The target is SufE from Similichlamydia, a sulfur acceptor protein in iron-sulfur cluster assembly.

Target sequence: MASPPNPPTKEVEDYFLLCRSRQDLLEKEFLCLPSLHAKYDLLINKGKRFFRQHAPTEPSALRVKGCQSETFLQTHIENYLISFSGQSNALISSGLLCILIEIYSGLPPPVILTCSPDIIKRVGFHEFLSLNRANGLQEIYLHMKEQSVHLLASLGRDSSPL

Starting binder, an 81-residue minibinder: DKEELLAELARGLARAVQRGDSELVKLLIQVAFAIANGDDESELERFRRAVLEGIDEEFRDEFIEEWDEAVRRIRRIMRRQ

Predicted starting complex, target first:
């Protein structure tokens, strides 16, 4: 479920708390489930629902390095807030991408860079996902950080009045 | 590549300072500190110098004041940990 829009005038500290809150809610969803199978199903279903509701990735999307799956991420900035979209050709990777988009979309770059995805450890993704898939989650987050920095820096450099 | 990101940030920050975009200046400084981990003073000093080199002399005091404020804020946060 999409969160209500955050006002663009919020202080960075408020956005940090929002990031933590989103992770806390996701953690509760996974930890309330009684089995490994139920956790896999939740992850897969989140990815399926997300991509059913969102447009395909644009040609400017970038392949996430270090993922075994073909996972693509597109990043936009508006009013100093970053939005993410993407797609992946694997069900688990699609779910992982969806989770990170749910956490980090609509936040300013300083928050994306500093609010670590502690949900990975707290839910125990490393315990029920393969090593490669758990590493893929980290690679998606690294890519999100890099693109957030790039876009914010580009706002400084690009002063063209179009 | 951390070094490339910092170089990119320094160019963007210099341009934002000269435009007087104070909100963007603050955000770019916060991002630079986040990338440098706040504790690598030599890396942050190199970044600061790169930004100053890209700023006309008349805007340097404004940047220095914003930079020093960010340092004070980070030191306050670190002491609370």

Binder helices 1 and 2 cover a largely nonpolar site formed by target Y80, the P109 to L113 stretch and the helix spanning V149 to R157. Every structure and binding effect here is a computational prediction, with nothing measured. Each design is compared with the parent sequence, the best so far, and its edits carry forward only if it does better.

## R15H/A34N

Should the binder carry R15H/A34N, its predicted affinity falls sharply. Binder H15 still touches target R157 but lacks the arginine's hydrogen bond to that backbone. Polar N34 trades target L113 for T114. Either edit could be responsible.

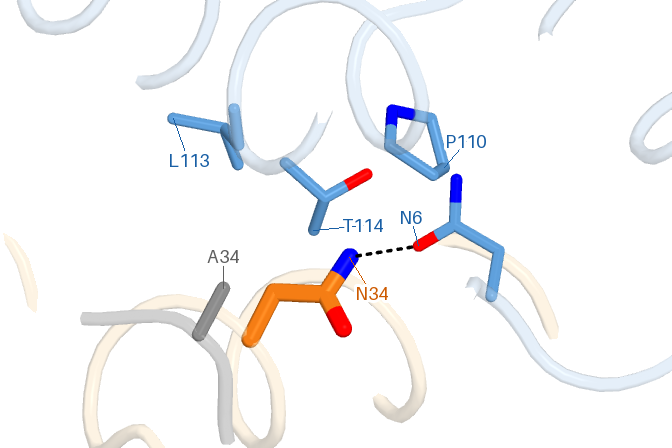
A34N near target L113 and T114, with the old side chain gray, the new one orange and target residues blue. In every panel, a dashed line is a polar contact in that particular model; the text goes by what most predictions agree on, which may be fewer bonds.

## L24F/Q30I

L24F/Q30I is predicted to underperform the parent sequence by far. In helix 2, L24 originally rests against target Y80, L152 and L155, and Q30 against target P110. The variant has no reliable pose, so its contacts cannot explain the loss.

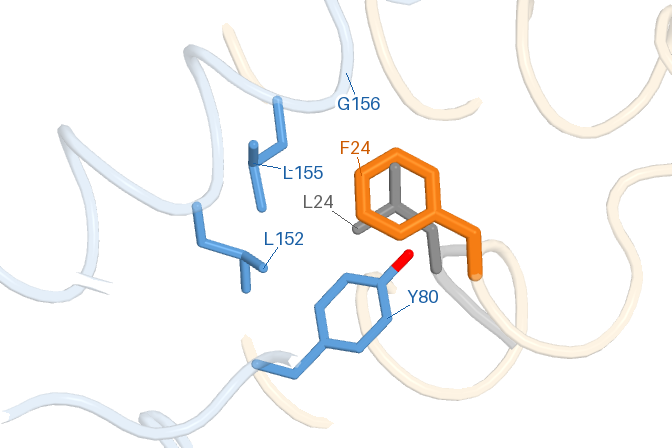
L24F near target Y80, L152 and L155.

## L24V

Modelled binding is badly hurt by L24V. Valine keeps only target L155 of leucine's three partners, and binder D21 loses its hydrogen bond to target Y80. The shorter side chain seems unable to span this patch.

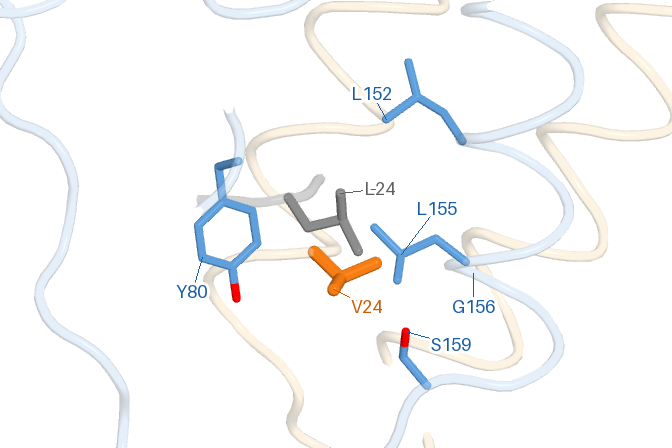
L24V near target Y80, L152 and L155.

## Q30G

With Q30G, predicted binding deteriorates greatly. Glycine all but loses target P110, and binder V31 leaves target L113. Removing the side chain probably costs both packing and stability in helix 2.

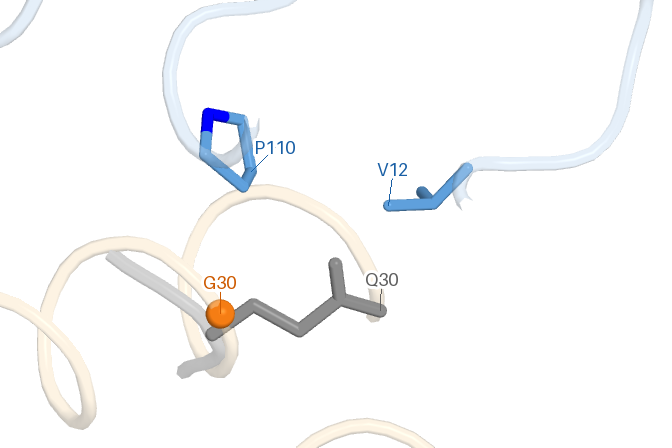
Q30G near target V12 and P110.

## L5M/E23D

Checked in silico, L5M/E23D looks like a downgrade. In helix 1, M5 keeps target V149 and adds E146. The shorter D23 trades target Y80 for P7, and binder D21's bond to Y80 disappears. Weaker contact with that tyrosine may be the cost, though neither edit is isolated.

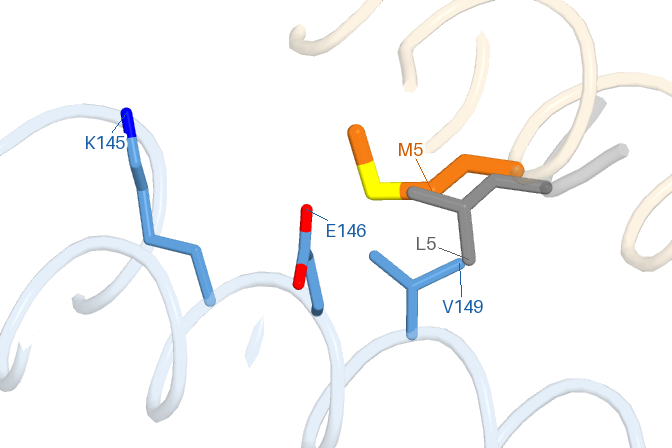
L5M near target E146 and V149.

## L9F

The L9F variant is predicted to bind far more weakly. Binder L9 sits against target V149, whereas phenylalanine yields no dependable pose. The ring may be too bulky here.

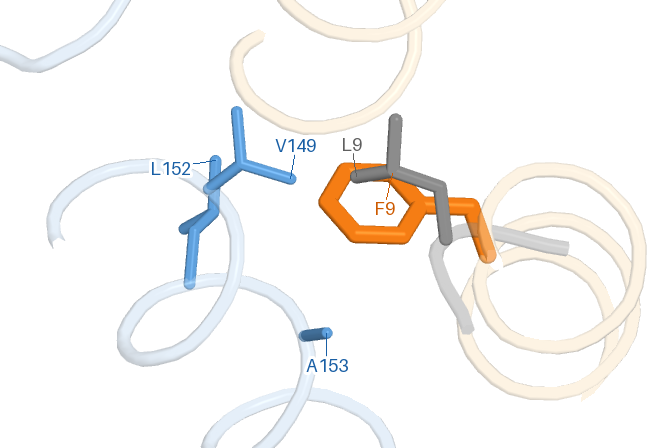
L9F near target V149, L152 and A153.

## Q30M/E43R

Should the binder carry Q30M/E43R, its expected affinity rises. M30 keeps target P110 and reaches V12, a nonpolar pair suited to a flexible hydrophobic chain, while binder L27 gains target L152. Position 43, in helix 3, has no lasting target contact either way. Methionine is the likelier contributor, but the edits are not separated. Both join the parent sequence.

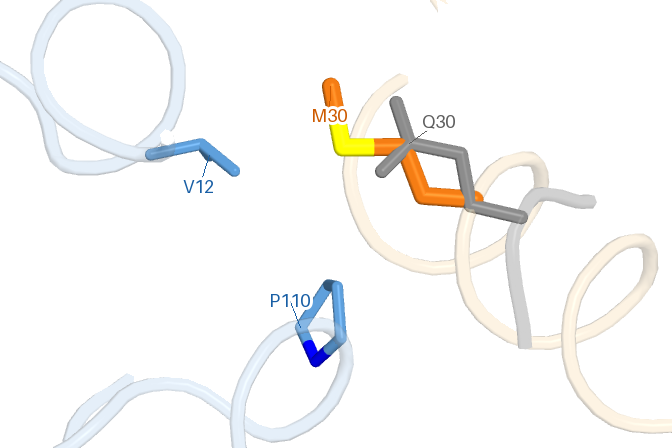
Q30M near target V12 and P110.

## R19E

R19E falls far short of the parent sequence in predicted binding. From helix 1, R19 hydrogen-bonds to the backbone of target L155 and G156; glutamate makes no stable contact. Carbonyls near a helix end welcome a positive donor, and glutamate offers neither that charge nor a donor.

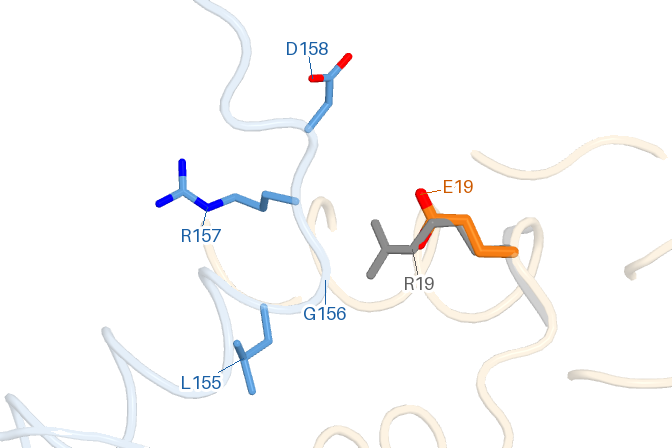
R19E near target L155 and G156.

## L27M/M30L

L27M/M30L hurts binding in the model. Binder L27 lies among target T9, Y80, P110 and L152; M27 swaps T9 for P8 and P108. L30 keeps target P110 but loses V12. That shorter reach may matter, though the edit at 27 could too.

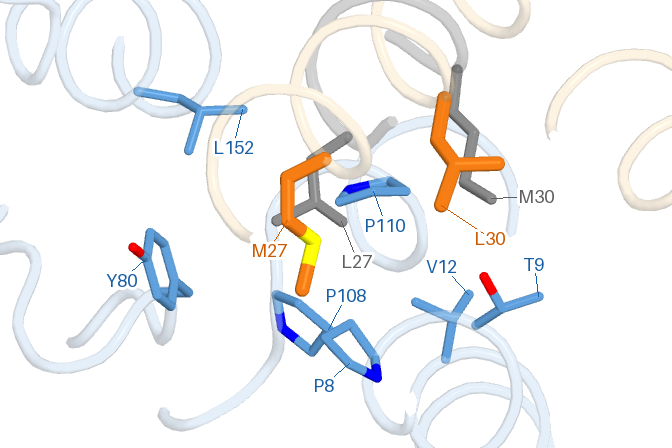
L27M/M30L near target V12, Y80, P110 and L152.

## L27F

With L27F, computed binding drops steeply. The ring keeps leucine's partners and adds target P7, P8 and P109, but binder D21 and E23 lose target Y80, and binder L9 loses target V149. The extra bulk apparently displaces neighbouring contacts.

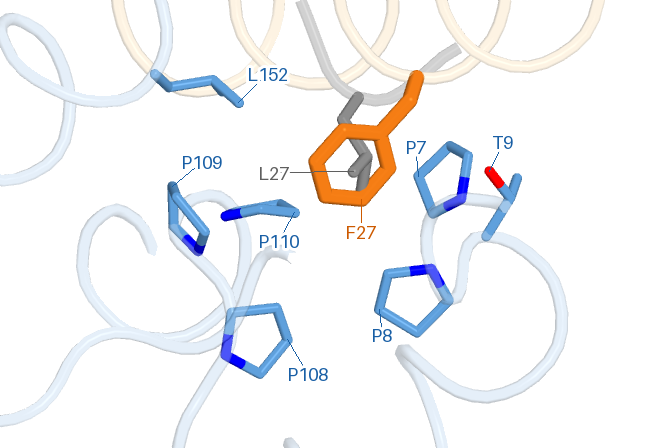
L27F near target P7, P8, P109, P110 and L152.

## A34Y

In silico, A34Y looks like a major downgrade. Alanine fits against target L113, while tyrosine leaves the binder without a credible pose. This spot in helix 2 probably has little spare room.

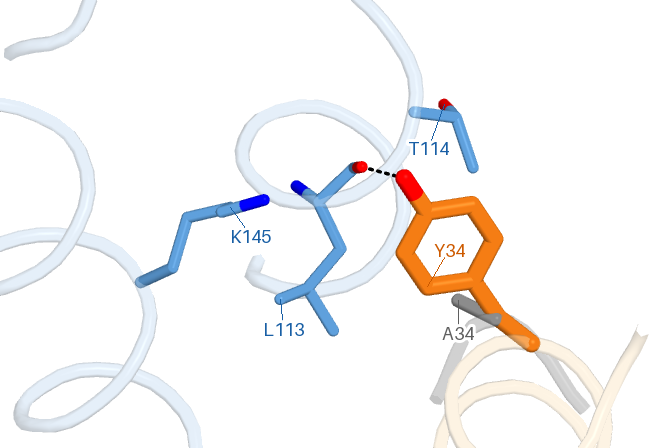
A34Y near target L113 and T114.

## A16E/L28H

The A16E/L28H variant is predicted to bind about as well as the parent sequence, which stays unchanged. Position 16 only grazes the target before and after. H28 retains leucine's contact with target L152 and adds a hydrogen bond to its backbone, while binder E8 loses its salt bridge to target R157. Gains and losses may cancel.

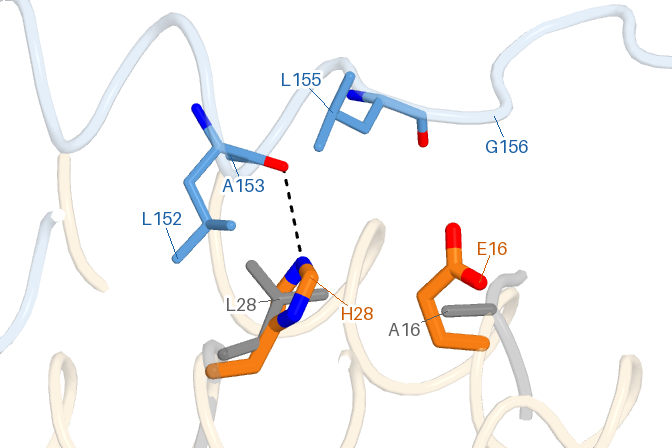
A16E/L28H near target L152, L155 and G156.

## L27A

Should the binder carry L27A, its predicted affinity plunges, and no trustworthy pose emerges. A methyl group presumably cannot fill the space leucine occupies among target T9, Y80, P110 and L152.

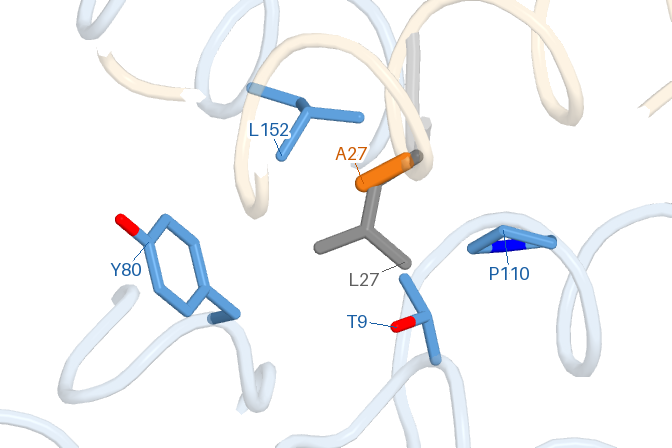
L27A, laid onto the earlier design's pose, near target T9, Y80, P110 and L152.

## R19S

R19S is expected to trail the parent sequence badly. Serine loses the backbone bonds to target L155 and G156. Since a neutral residue also fares poorly, glutamate's negative charge is unlikely to be the whole problem at 19; arginine's reach and donor groups appear to matter.

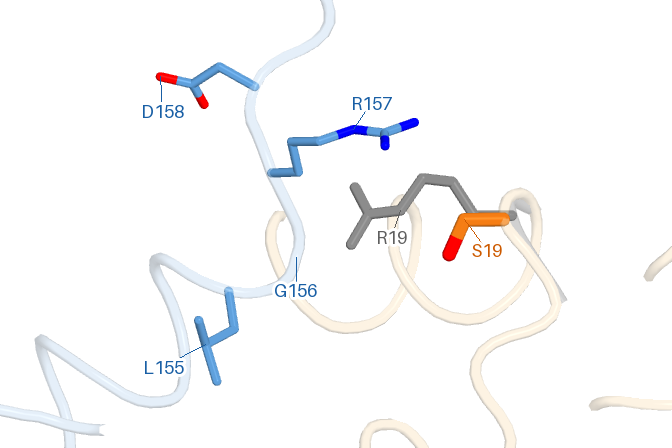
R19S near target L155 and G156.

## E8D/L27D

Modelled binding suffers heavily from E8D/L27D, with no convincing pose. In helix 1, E8 hydrogen-bonds to target H150 and forms a salt bridge with R157, which aspartate may be too short to repeat. D27 puts a charge in a mostly nonpolar pocket. Either could explain the result.

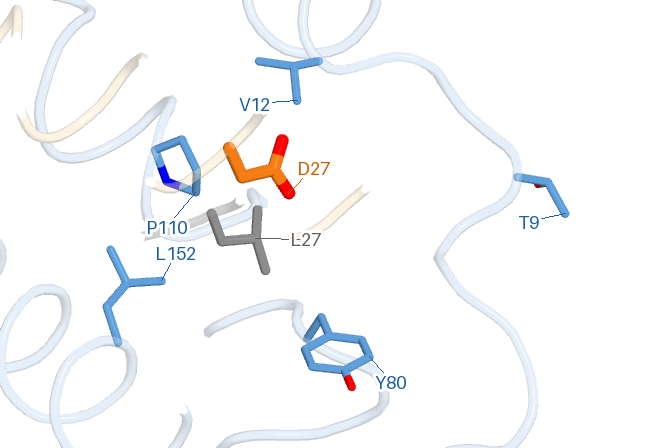
L27D near target Y80, P110 and L152.

## E8F/L24I

With E8F/L24I, predicted binding deteriorates sharply. F8 touches target A153 and R157 but forfeits both polar bonds. I24 loses target L152, and binder D21's bond to target Y80 breaks, as with valine at 24. Both edits may contribute.

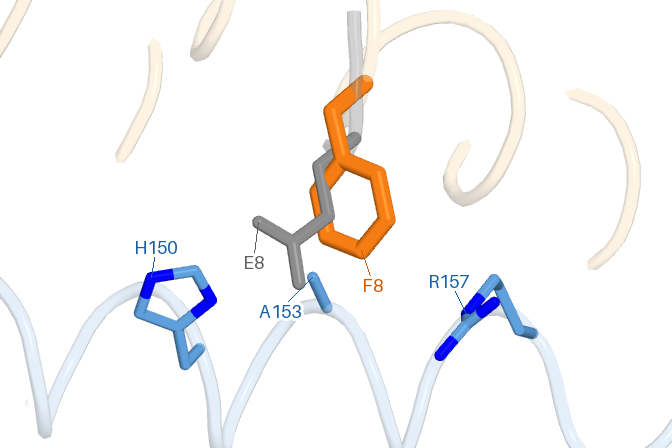
E8F near target H150, A153 and R157.

## R80M

Checked in silico, R80M looks like an upgrade. Arginine at this helix 4 position has no persistent target contact, whereas methionine settles against target F16 and L17. It likely extends the interface by covering exposed hydrophobic surface. R80M joins the parent sequence.

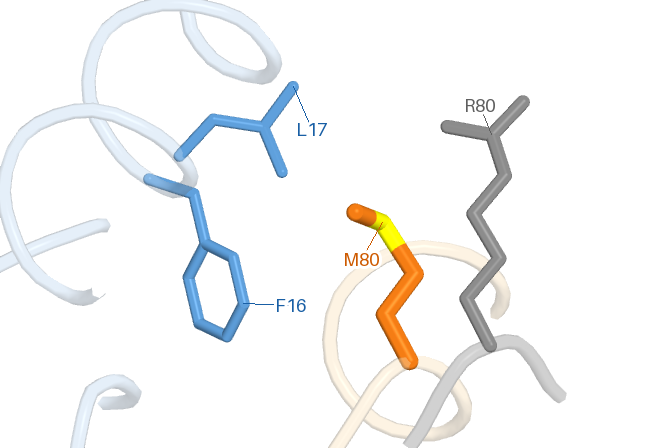
R80M near target F16 and L17, with the old binder laid onto the new pose.

## R73M

The R73M variant is predicted to bind about equally well, so the parent sequence keeps arginine. Its helix 4 salt bridges to target E11 and E13 give way to contact with T9. Binder E23 gains hydrogen bonds to target T9, perhaps compensating.

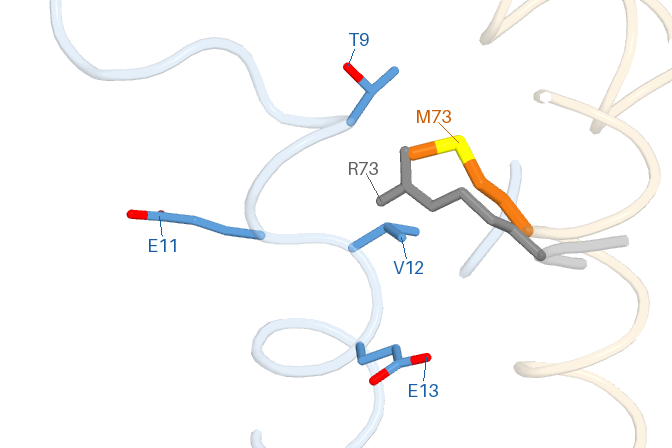
R73M near target T9, E11 and E13.

## What the target wants

The best design carries Q30M/E43R/R80M. It has a confidently modelled interface and is predicted to bind far better than the start.

Final binder: DKEELLAELARGLARAVQRGDSELVKLLIMVAFAIANGDDESRLERFRRAVLEGIDEEFRDEFIEEWDEAVRRIRRIMRMQ

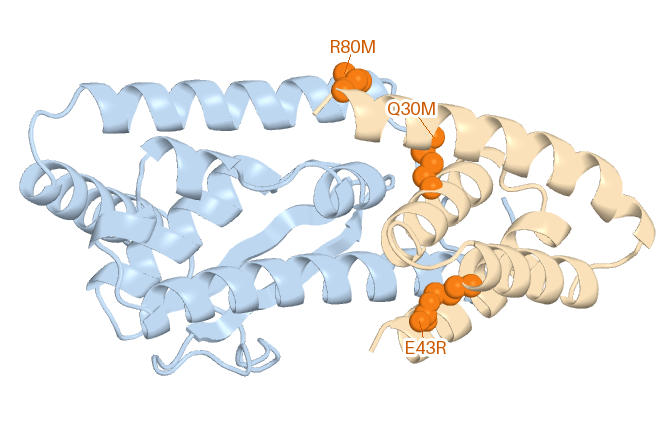
The final complex, with the target pale blue, the binder pale orange and side chains that differ from the start as orange spheres.

The predictions favor a closely fitted hydrophobic core. Binder L24 and L27 sit against target Y80 and L152, binder L9 against target V149, and a small A34 against target L113. Binder V31 and I35, never varied, complete it. At the edges, methionine is favored at binder 80, over target F16 and L17, and probably at 30, over target V12 and P110.

The rim calls for polar side chains with enough reach. Binder R19 serves the backbone of target L155 and G156. On less direct evidence, binder E8 suits target H150 and R157, and binder D21's bond to target Y80 is worth keeping. Binder positions 16, 28 and 73 appear more tolerant.

The predictions argue against aromatic rings at binder 9, 27 and 34, shortened side chains at 19, 24 and 27, and glycine at 30. Added contacts seem to help only when the existing fit survives.